# Reading a nanobody interface on a ClbS/DfsB family protein

A tryptophan on one of the helices is the landmark of this site, with a histidine, a pair of glycines and an acidic loop nearby. The target is a ClbS/DfsB family four-helix bundle protein from the Terrabacteria group, and the binder is a 117-residue nanobody. All structures and binding changes here are computed, not measured.

Target sequence: MSSVKDTFDSLRMEFNLWQGLLVNCKDKPDNCSQDDNWTLKDVLAHLTSWQEVTLARLVAARLKEEPEYPAWFPGVDPETDEETNKVNAAIYKIYKDQSLSNVKNEWEQRFSEILLVCSLISEDEFSEPGKYQWLNGYPLVAVIEGTLGHHREHRDLITGKKNPSQ

Starting nanobody: EVQLVESGGGLVQPGGSLRLSCVGSGRLTYAYTLGWYRQAPGQEPEFLARIATSGSTDYADSVKGRFTISRDLAKSTVYLQMDYLKPEDTAVYYCNAVRIEPLREAWGQGTQVTVSS

The predicted pose of the binder on its target:
């Protein structure tokens, strides 16, 4: 029970940290590239595409139905680096001609939608294991832990804060 | 892809202690929920302990107060400190790493813990 509340508190904090990062990058977005291969826009497009999957899972839980995944999603999570690279390439193709501003706005809207949908689901439903076959029986809170960890992973890469000591 | 390798198992007397280590190839980041399970012969795997991406920990009632999970992400390692060991703790112990975006799951090969006088 406290784990669900802690996870939500962590997610809200991560959202705030990302918003601060984006403000700090406003004047020189090229300085906020993740690495030689991933611009800030590429990272945001990647994250907001996965927000679609998170929303599909949360909505499916509310409606007691199967998730309706976005077209770029292959129906199951990629299990290998090669499969992941193909998914990443498909996402890149979708967003390559969009502005950073448009991708950022989409990311913010979906983060807000995730928080809203979470507020409509009880803590007991978030905690119950074995209820969602399409999530390999993991409890629904694992979906939130996933987007939290995924956002933190990319933010750490952009800021250079890898494996903070202790 | 991450691969997990456990170590630190062995033979210990009842009341003794062991510390298991699990090292991930590549980097275990905050994106992973890390856990420990055990399996005795002919039994289903038993959940023991988990440390979530948020840092929150969770324990099975059978080991609460005796076992402690911790992680050192700089070393890509998760630990299980096991105190006050009992013969019924005898099992193969597995570490596990799970992330959701994408959903990936890795298991170690297991390390034998035997509690016997």
């Amino acid at each position: 029970m406290s784990s669900v509340k802690d996870t939500f508190d962590s997610l809200r904090m991560e959202f705030n940290l990302w918003q601060g990062l984006l403000v700090n990058c406003k004047d020189k977005p090229d300085n906020c590239s993740q690495d030689d291969n991933w611009t800030l826009k590429d990272v945001l497009a990647h994250l907001t595409s996965w927000q679609e999957v998170t929303l599909a899972r949360l909505v499916a839980a509310r409606l007691k139905e199967e998730p309706e995944y976005p077209a770029w999603f292959p129906g199951v999570d990629p299990e290998t680096d090669e499969e992941t690279n193909k998914v990443n390439a498909a996402i890149y193709k979708i967003y390559k001609d969009q502005s950073l501003s448009n991708v950022k706005n989409e990311w913010e809207q979906r983060f807000s939608e995730i928080l809203l949908v979470c507020s409509l689901i009880s803590e007991d439903e978030f905690s119950e294991p074995g209820k969602y076959q399409w999530l390999n029986g993991y409890p629904l809170v694992a979906v939130i832990e996933g987007t939290l960890g995924h956002h933190r992973e990319h933010r750490d890469l952009i800021t250079g804060k890898k494996n903070p000591s202790q | 892809e991450v691969q997990l390798v456990e170590s630190g198992g062995g033979l210990v007397q009842p009341g003794g202690s062991l510390r298991l280590s699990c090292v991930g190839s590549g980097r275990l980041t905050y994106a992973y929920t890390l856990g420990w399970y055990r399996q005795a012969p002919g039994q289903e795997p038993e959940f023991l302990a988990r440390i979530a991406t948020s840092g929150s920990t969770d324990y099975a009632d059978s080991v609460k107060g005796r076992f402690t999970i911790s992680r050192d992400l700089a070393k890509s390692t998760v630990y299980l400190q096991m105190d006050y060991l009992k013969p019924e703790d005898t099992a193969v112990y597995y570490c596990n790493a799970v992330r959701i975006e994408p959903l990936r799951e890795a298991w170690g090969q297991g390390t034998q813990v035997t509690v016997s006088s």

Numbering runs sequentially along each chain, with no antibody scheme. In the starting model, CDR3 does most of the touching. Its E101 and P102 lie against the target's tryptophan, W50, its R99 pairs with target E153, and its L103 and R104 engage the target stretch from D77 to T84.

Mutations are always in the nanobody. Each variant is built on the best design so far, called the reference, and compared with it.

## 1. R27->Q and S54->Y

As far as predicted binding goes, R27->Q with S54->Y is neutral. In CDR1, Q27 gives up the arginine's hydrogen bond to target N163. In CDR2, where serine only grazed target S10, Y54 rests against S10, L148 and R152 and hydrogen-bonds to E14. The nanobody's E1 also lets go of target T80 and D81. Gains and losses may cancel, and neither mutation is kept.

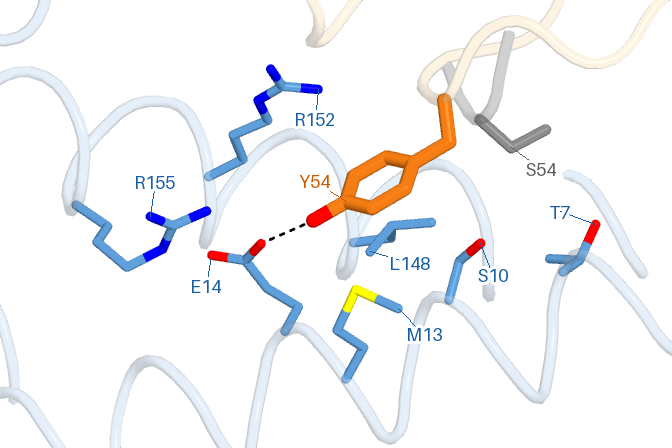
S54->Y near target S10, E14, L148 and R152, with the old side chain gray, the new one orange and target residues blue. These views use one predicted model apiece and draw its polar contacts as dashes; the text follows the consensus of the predictions, so the two can differ.

## 2. T53->V and I100->F

The computed binding call for T53->V with I100->F is a gain. In CDR2, a marginal threonine becomes a valine that sits on target L148 and makes a backbone hydrogen bond with R152. In CDR3, I100 touched target A142 and G146, whereas F100 touches A142 and Y138.

Both mutations plausibly improve nonpolar packing, though this variant cannot divide the credit. The nanobody's R104 loses its salt bridge to target D81, but the pair still becomes the reference.

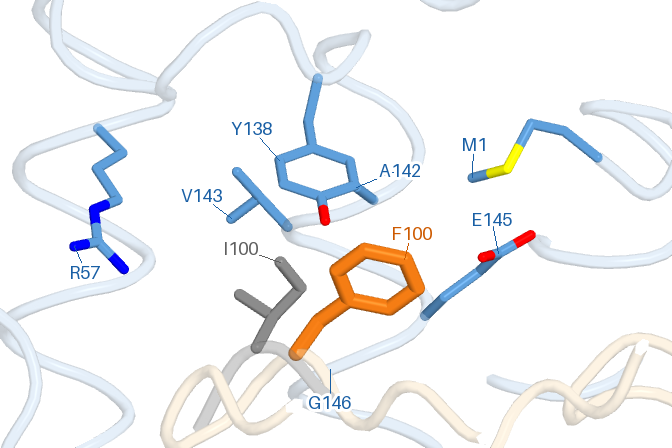
I100->F beside target Y138, A142 and G146.

## 3. E101->S

With E101->S, predicted binding worsens sharply. This CDR3 glutamate lies along target W50, G146 and H150 and hydrogen-bonds to T54 and H150. Serine keeps only the W50 contact, probably because it is too short to reach the polar partners. The reference keeps E101.

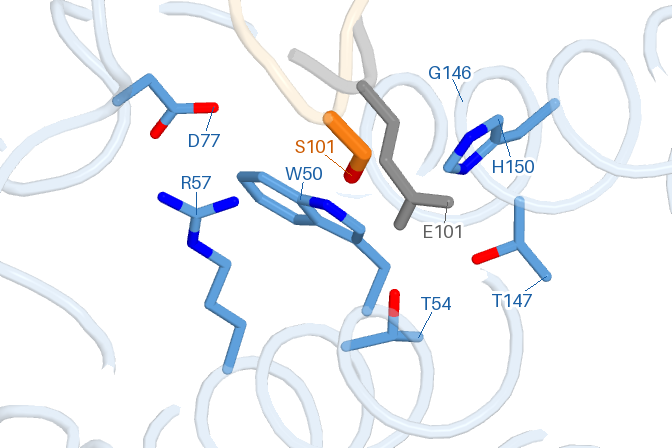
E101->S among target W50, T54, G146 and H150.

## 4. P102->S

For modelled binding, P102->S is strongly detrimental. In the reference, this CDR3 proline rests on target D77 and P78. The variant cannot be placed reliably on the target, so there are no new contacts to read. Proline restricts the backbone, and serine may leave the loop less able to hold its shape. The mutation is dropped.

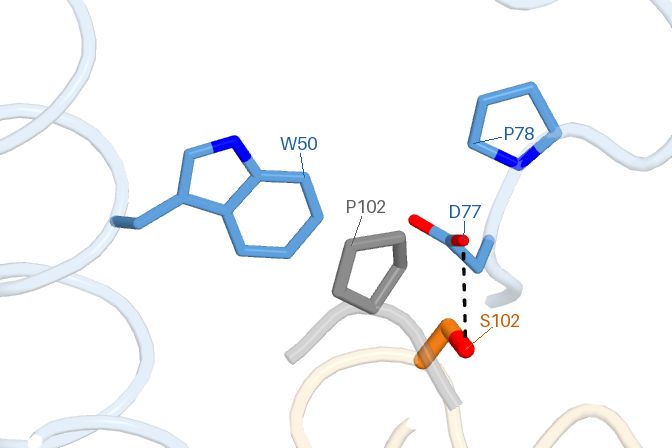
P102->S with target W50, D77 and P78.

## 5. Y30->I

The prediction for Y30->I is a gain in binding. The CDR1 tyrosine leaned on target R152 and P164 and hydrogen-bonded to the P164 backbone. Isoleucine keeps R152 and picks up E153, while backbone hydrogen bonds from nanobody L28 and L73 to target N163 disappear.

A compact branched side chain may fit the aliphatic stems of these helix residues better. The loss of a close, like-charge approach between nanobody R71 and target R152 could also help. I30 joins the reference.

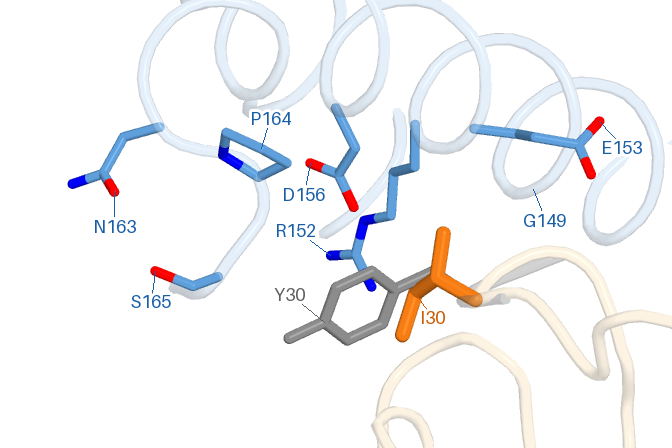
Y30->I near target R152, E153, N163 and P164.

## 6. P102->K

When P102->K is made, binding is expected to worsen greatly. Proline fits against target W50, D77 and P78 in the current reference, but lysine only skims those residues and T84. A positive charge near D77 looks attractive on paper, yet no salt bridge appears. The ring's shape seems to matter more, and P102 stays.

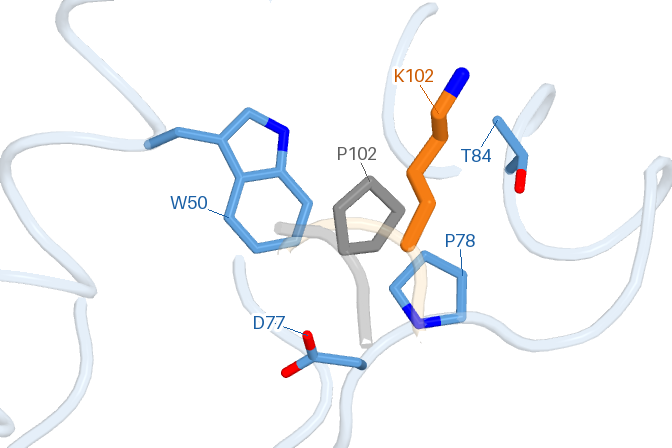
P102->K beside target W50, D77, P78 and T84.

## 7. E101->S and P102->K

Taken together, E101->S and P102->K are highly detrimental to predicted binding. They remove the glutamate that hydrogen-bonds to target T54, T147 and H150, along with the proline that meets W50, D77 and P78. No trustworthy arrangement of the complex emerges. That agrees with the poor showing of each mutation alone, and the pair is discarded.

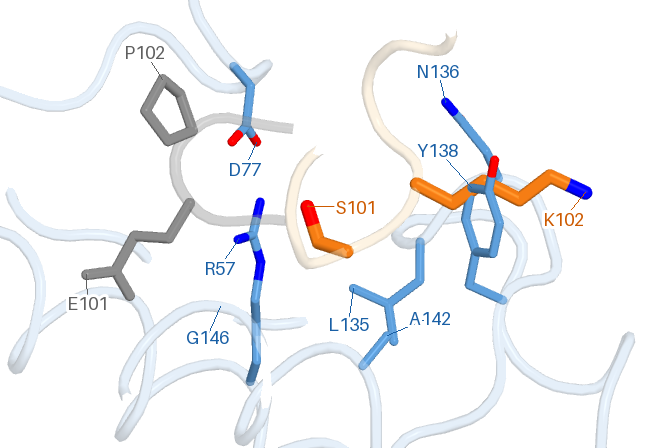
E101->S and P102->K, laid onto the earlier design's pose, with target R57, D77, Y138 and G146.

## 8. S56->G

The modelled binding call for S56->G is essentially no change. This CDR2 serine only brushes target S2 and D6, and glycine makes no lasting contact, so there is apparently little to lose. Nanobody S54 gains a hydrogen bond to target S2 without a clear benefit. The reference is unchanged.

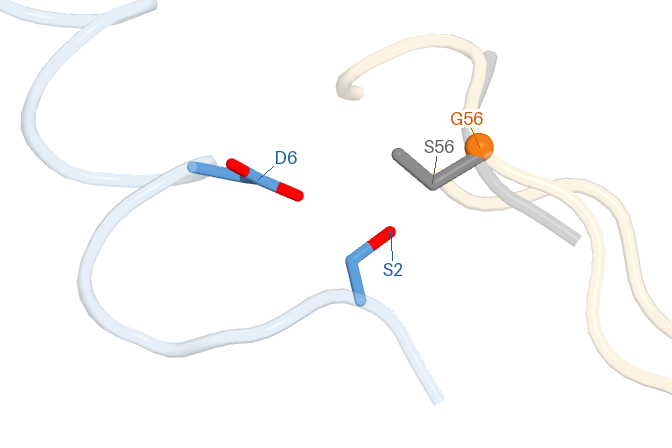
S56->G near target S2 and D6.

## 9. A52->Q

With A52->Q, predicted binding holds about level. The CDR2 alanine has a glancing contact with target S2, and glutamine trades it for an equally faint one with E145. The longer side chain finds no steady partner for its amide, and it is not carried forward.

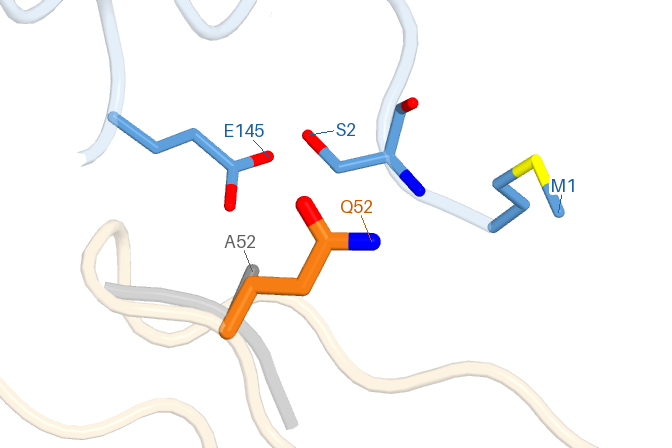
A52->Q with target M1, S2 and E145.

## 10. R50->G

As far as computed binding goes, R50->G is neutral. Neither arginine nor glycine at this CDR2 position stays in contact with the target, which probably explains why so drastic a change is tolerated. That says little about the nanobody's own stability. R50 remains.

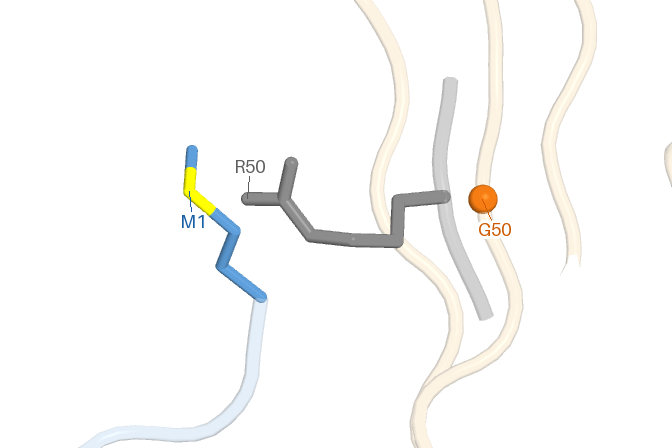
R50->G with target M1.

## 11. S54->G and F100->Y

The predicted call for S54->G with F100->Y is a loss, and the nanobody docks differently. F100 sat against target Y138 and A142, whereas Y100 lies over G146, G149, H150 and E153 and hydrogen-bonds to E153. Nanobody position 54 goes from light contact with target S2, S10 and R152 to light contact with W38.

The added hydroxyl may be unwelcome where phenylalanine sat, but the glycine could contribute too. Neither is kept.

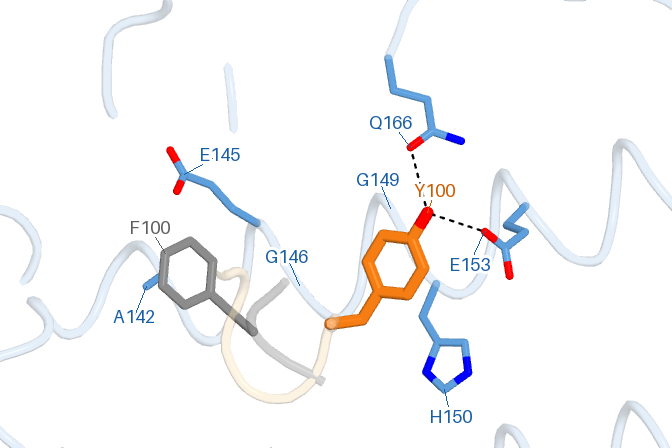
F100->Y with target G146, G149, H150 and E153.

## 12. S54->D and S56->G

With S54->D and S56->G together, modelled binding improves. D54 replaces the serine's loose contacts with hydrogen bonds to target S2 and S10, whose hydroxyls are natural partners for a carboxylate. G56 remains peripheral, just grazing target S2.

S56->G alone was neutral on this same reference, so the aspartate is the likelier source of the gain, although it may depend on the glycine's flexibility. Both enter the reference.

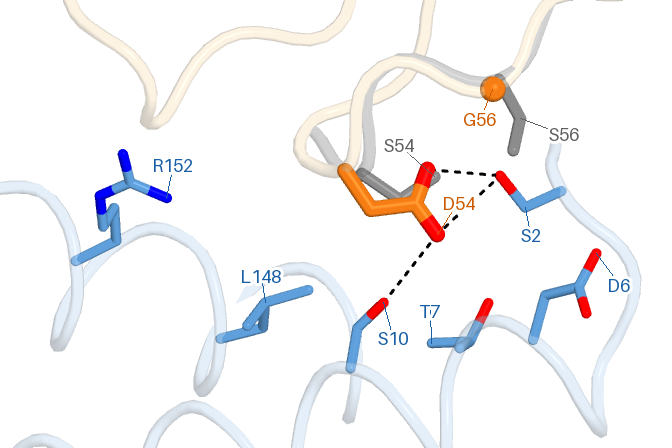
S54->D and S56->G near target S2, D6, S10 and R152.

## 13. F100->I

In terms of predicted binding, the reversion F100->I is detrimental. Phenylalanine spans target M1, Y138 and A142, while isoleucine covers A142 and G146. This isolates one half of variant 2 and shows that F100 is preferred in the present background, plausibly because its broad ring reaches the methionine and tyrosine. F100 stays.

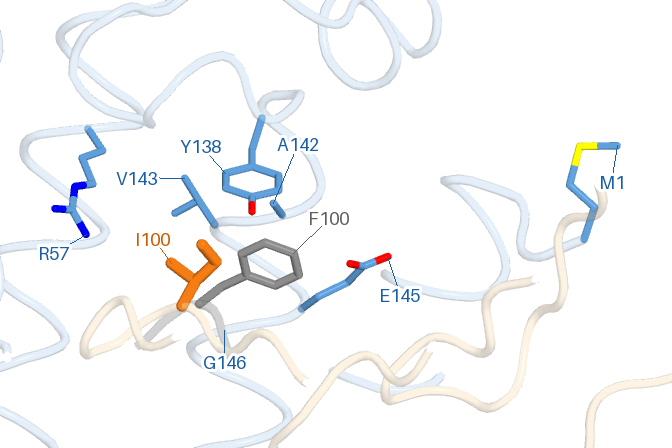
F100->I beside target M1, Y138, A142 and G146.

## 14. D58->E and F100->Y

The computed call for D58->E with F100->Y is a large loss of binding. The docking changes again, with Y100 leaving the target's M1, Y138 and A142 for G146, G149, H150 and E153. CDR2 position 58 swaps a faint contact with target M1 for one with D156.

The same relocation alongside different partner mutations points toward the tyrosine, though it is not tested alone. The reference stands.

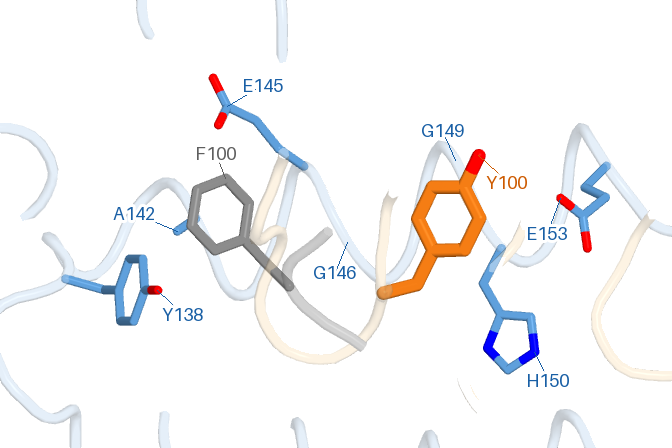
F100->Y with target Y138, A142, G149, H150 and E153.

## 15. E101->N and P102->A

After E101->N and P102->A, predicted binding falls steeply, and the model offers no dependable placement. Asparagine is shorter than glutamate and uncharged, so it may fail to reproduce the hydrogen bonds to target T54, T147 and H150. Alanine lacks the ring that meets target W50, D77 and P78. Even these milder substitutions are not carried forward.

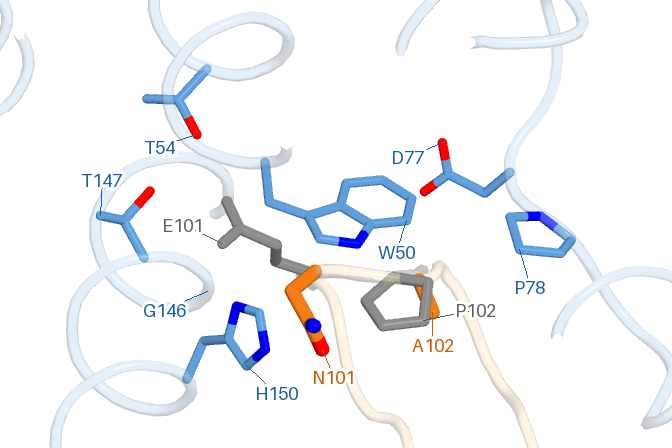
E101->N and P102->A among target W50, T54, D77, P78 and H150.

## 16. G56->T and L103->R

For expected binding, G56->T with L103->R is severely detrimental. In CDR3, L103 nestles against target D77, L135, N136 and Y138 and makes a backbone hydrogen bond with D77. Arginine still touches D77 and gains a salt bridge to target E79, but gives up the rest. Nanobody T29 and I30 also lose target E153.

T56 only skirts target S3, so the leucine's lost packing is the more plausible cause. Both mutations are dropped.

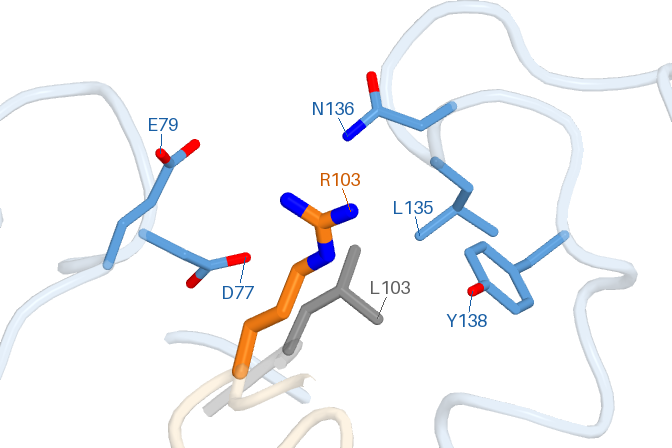
L103->R near target D77, E79, L135, N136 and Y138.

## 17. R99->H and R104->Y

The binding prediction for R99->H with R104->Y is a heavy loss. Histidine, shorter and mostly neutral, hardly reaches target E153, with which R99 formed a salt bridge. Y104 leans on target E79 in place of the arginine's hydrogen bonds to T84 and the P78 backbone. Either CDR3 mutation could be responsible, and both arginines remain.

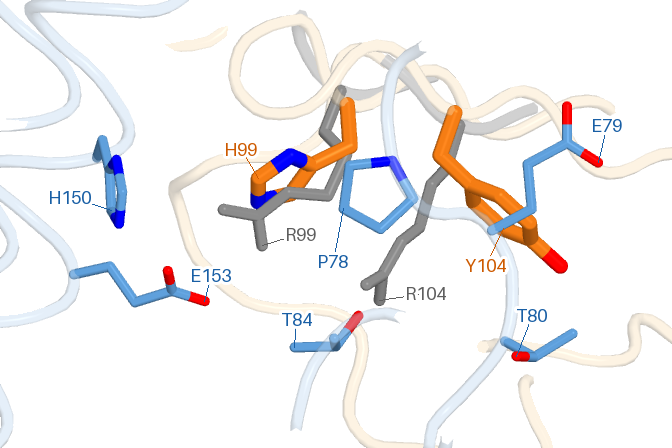
R104->Y and R99->H with target P78, E79, T84 and E153.

## 18. V98->F and P102->R

With V98->F and P102->R, modelled binding becomes far worse. In CDR3, F98 settles on target Y138 and A142, where valine only brushed Y138. R102, however, abandons the proline's place on target W50, D77 and P78 for T84. Nanobody L103 also loses its backbone hydrogen bond with target D77 and its contacts with N136 and Y138.

The earlier single mutations make the missing proline the main suspect, though crowding by F98 is possible. Neither mutation is kept.

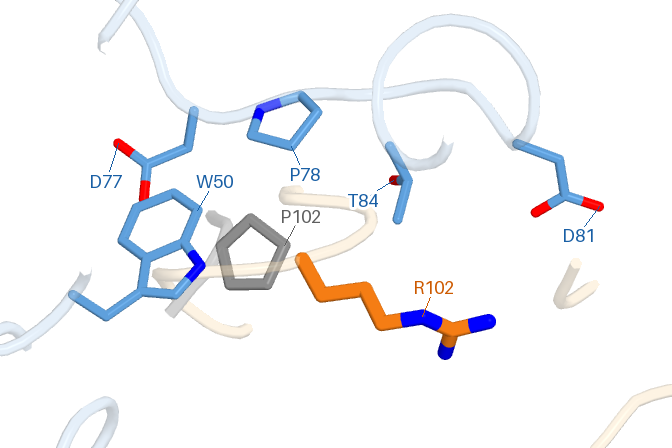
P102->R beside target W50, D77, P78 and T84.

## What this target wants from a binder

The best design is variant 12, which carries Y30->I, T53->V, S54->D, S56->G and I100->F. It is predicted to bind far better than the start, with a confidently modelled interface.

Final nanobody: EVQLVESGGGLVQPGGSLRLSCVGSGRLTIAYTLGWYRQAPGQEPEFLARIAVDGGTDYADSVKGRFTISRDLAKSTVYLQMDYLKPEDTAVYYCNAVRFEPLREAWGQGTQVTVSS

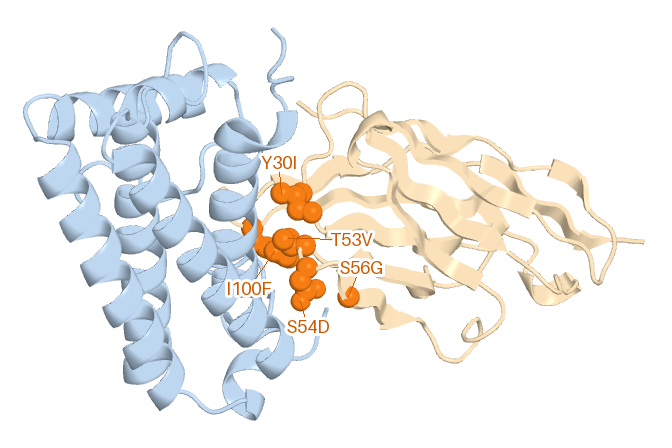
The final complex, with the target pale blue, the nanobody pale orange and side chains that differ from the start as orange spheres.

Above all, the predictions favor an intact CDR3 core: glutamate at 101 to reach target T54, T147 and H150, and proline at 102 against W50, D77 and P78. Phenylalanine at 100 suits the target patch of M1, Y138 and A142. On the weaker evidence of paired mutations, they also favor leucine at 103 against the target loop around L135, and arginines at 99 and 104 for target E153 and T84 respectively.

Around that core, the preferred design has isoleucine at 30 against target R152 and E153, and aspartate at 54, accompanied by glycine at 56, for target S2 and S10. Valine at 53 covers target L148, though its own contribution is untested. The mutations tried at nanobody positions 50 and 52 make little difference.

The predictions argue against shortening E101 or replacing P102, and probably against tyrosine at 100. They also give no support for trading the snug fit at 102 or 103 for a positive charge, however inviting the target's acidic loop looks.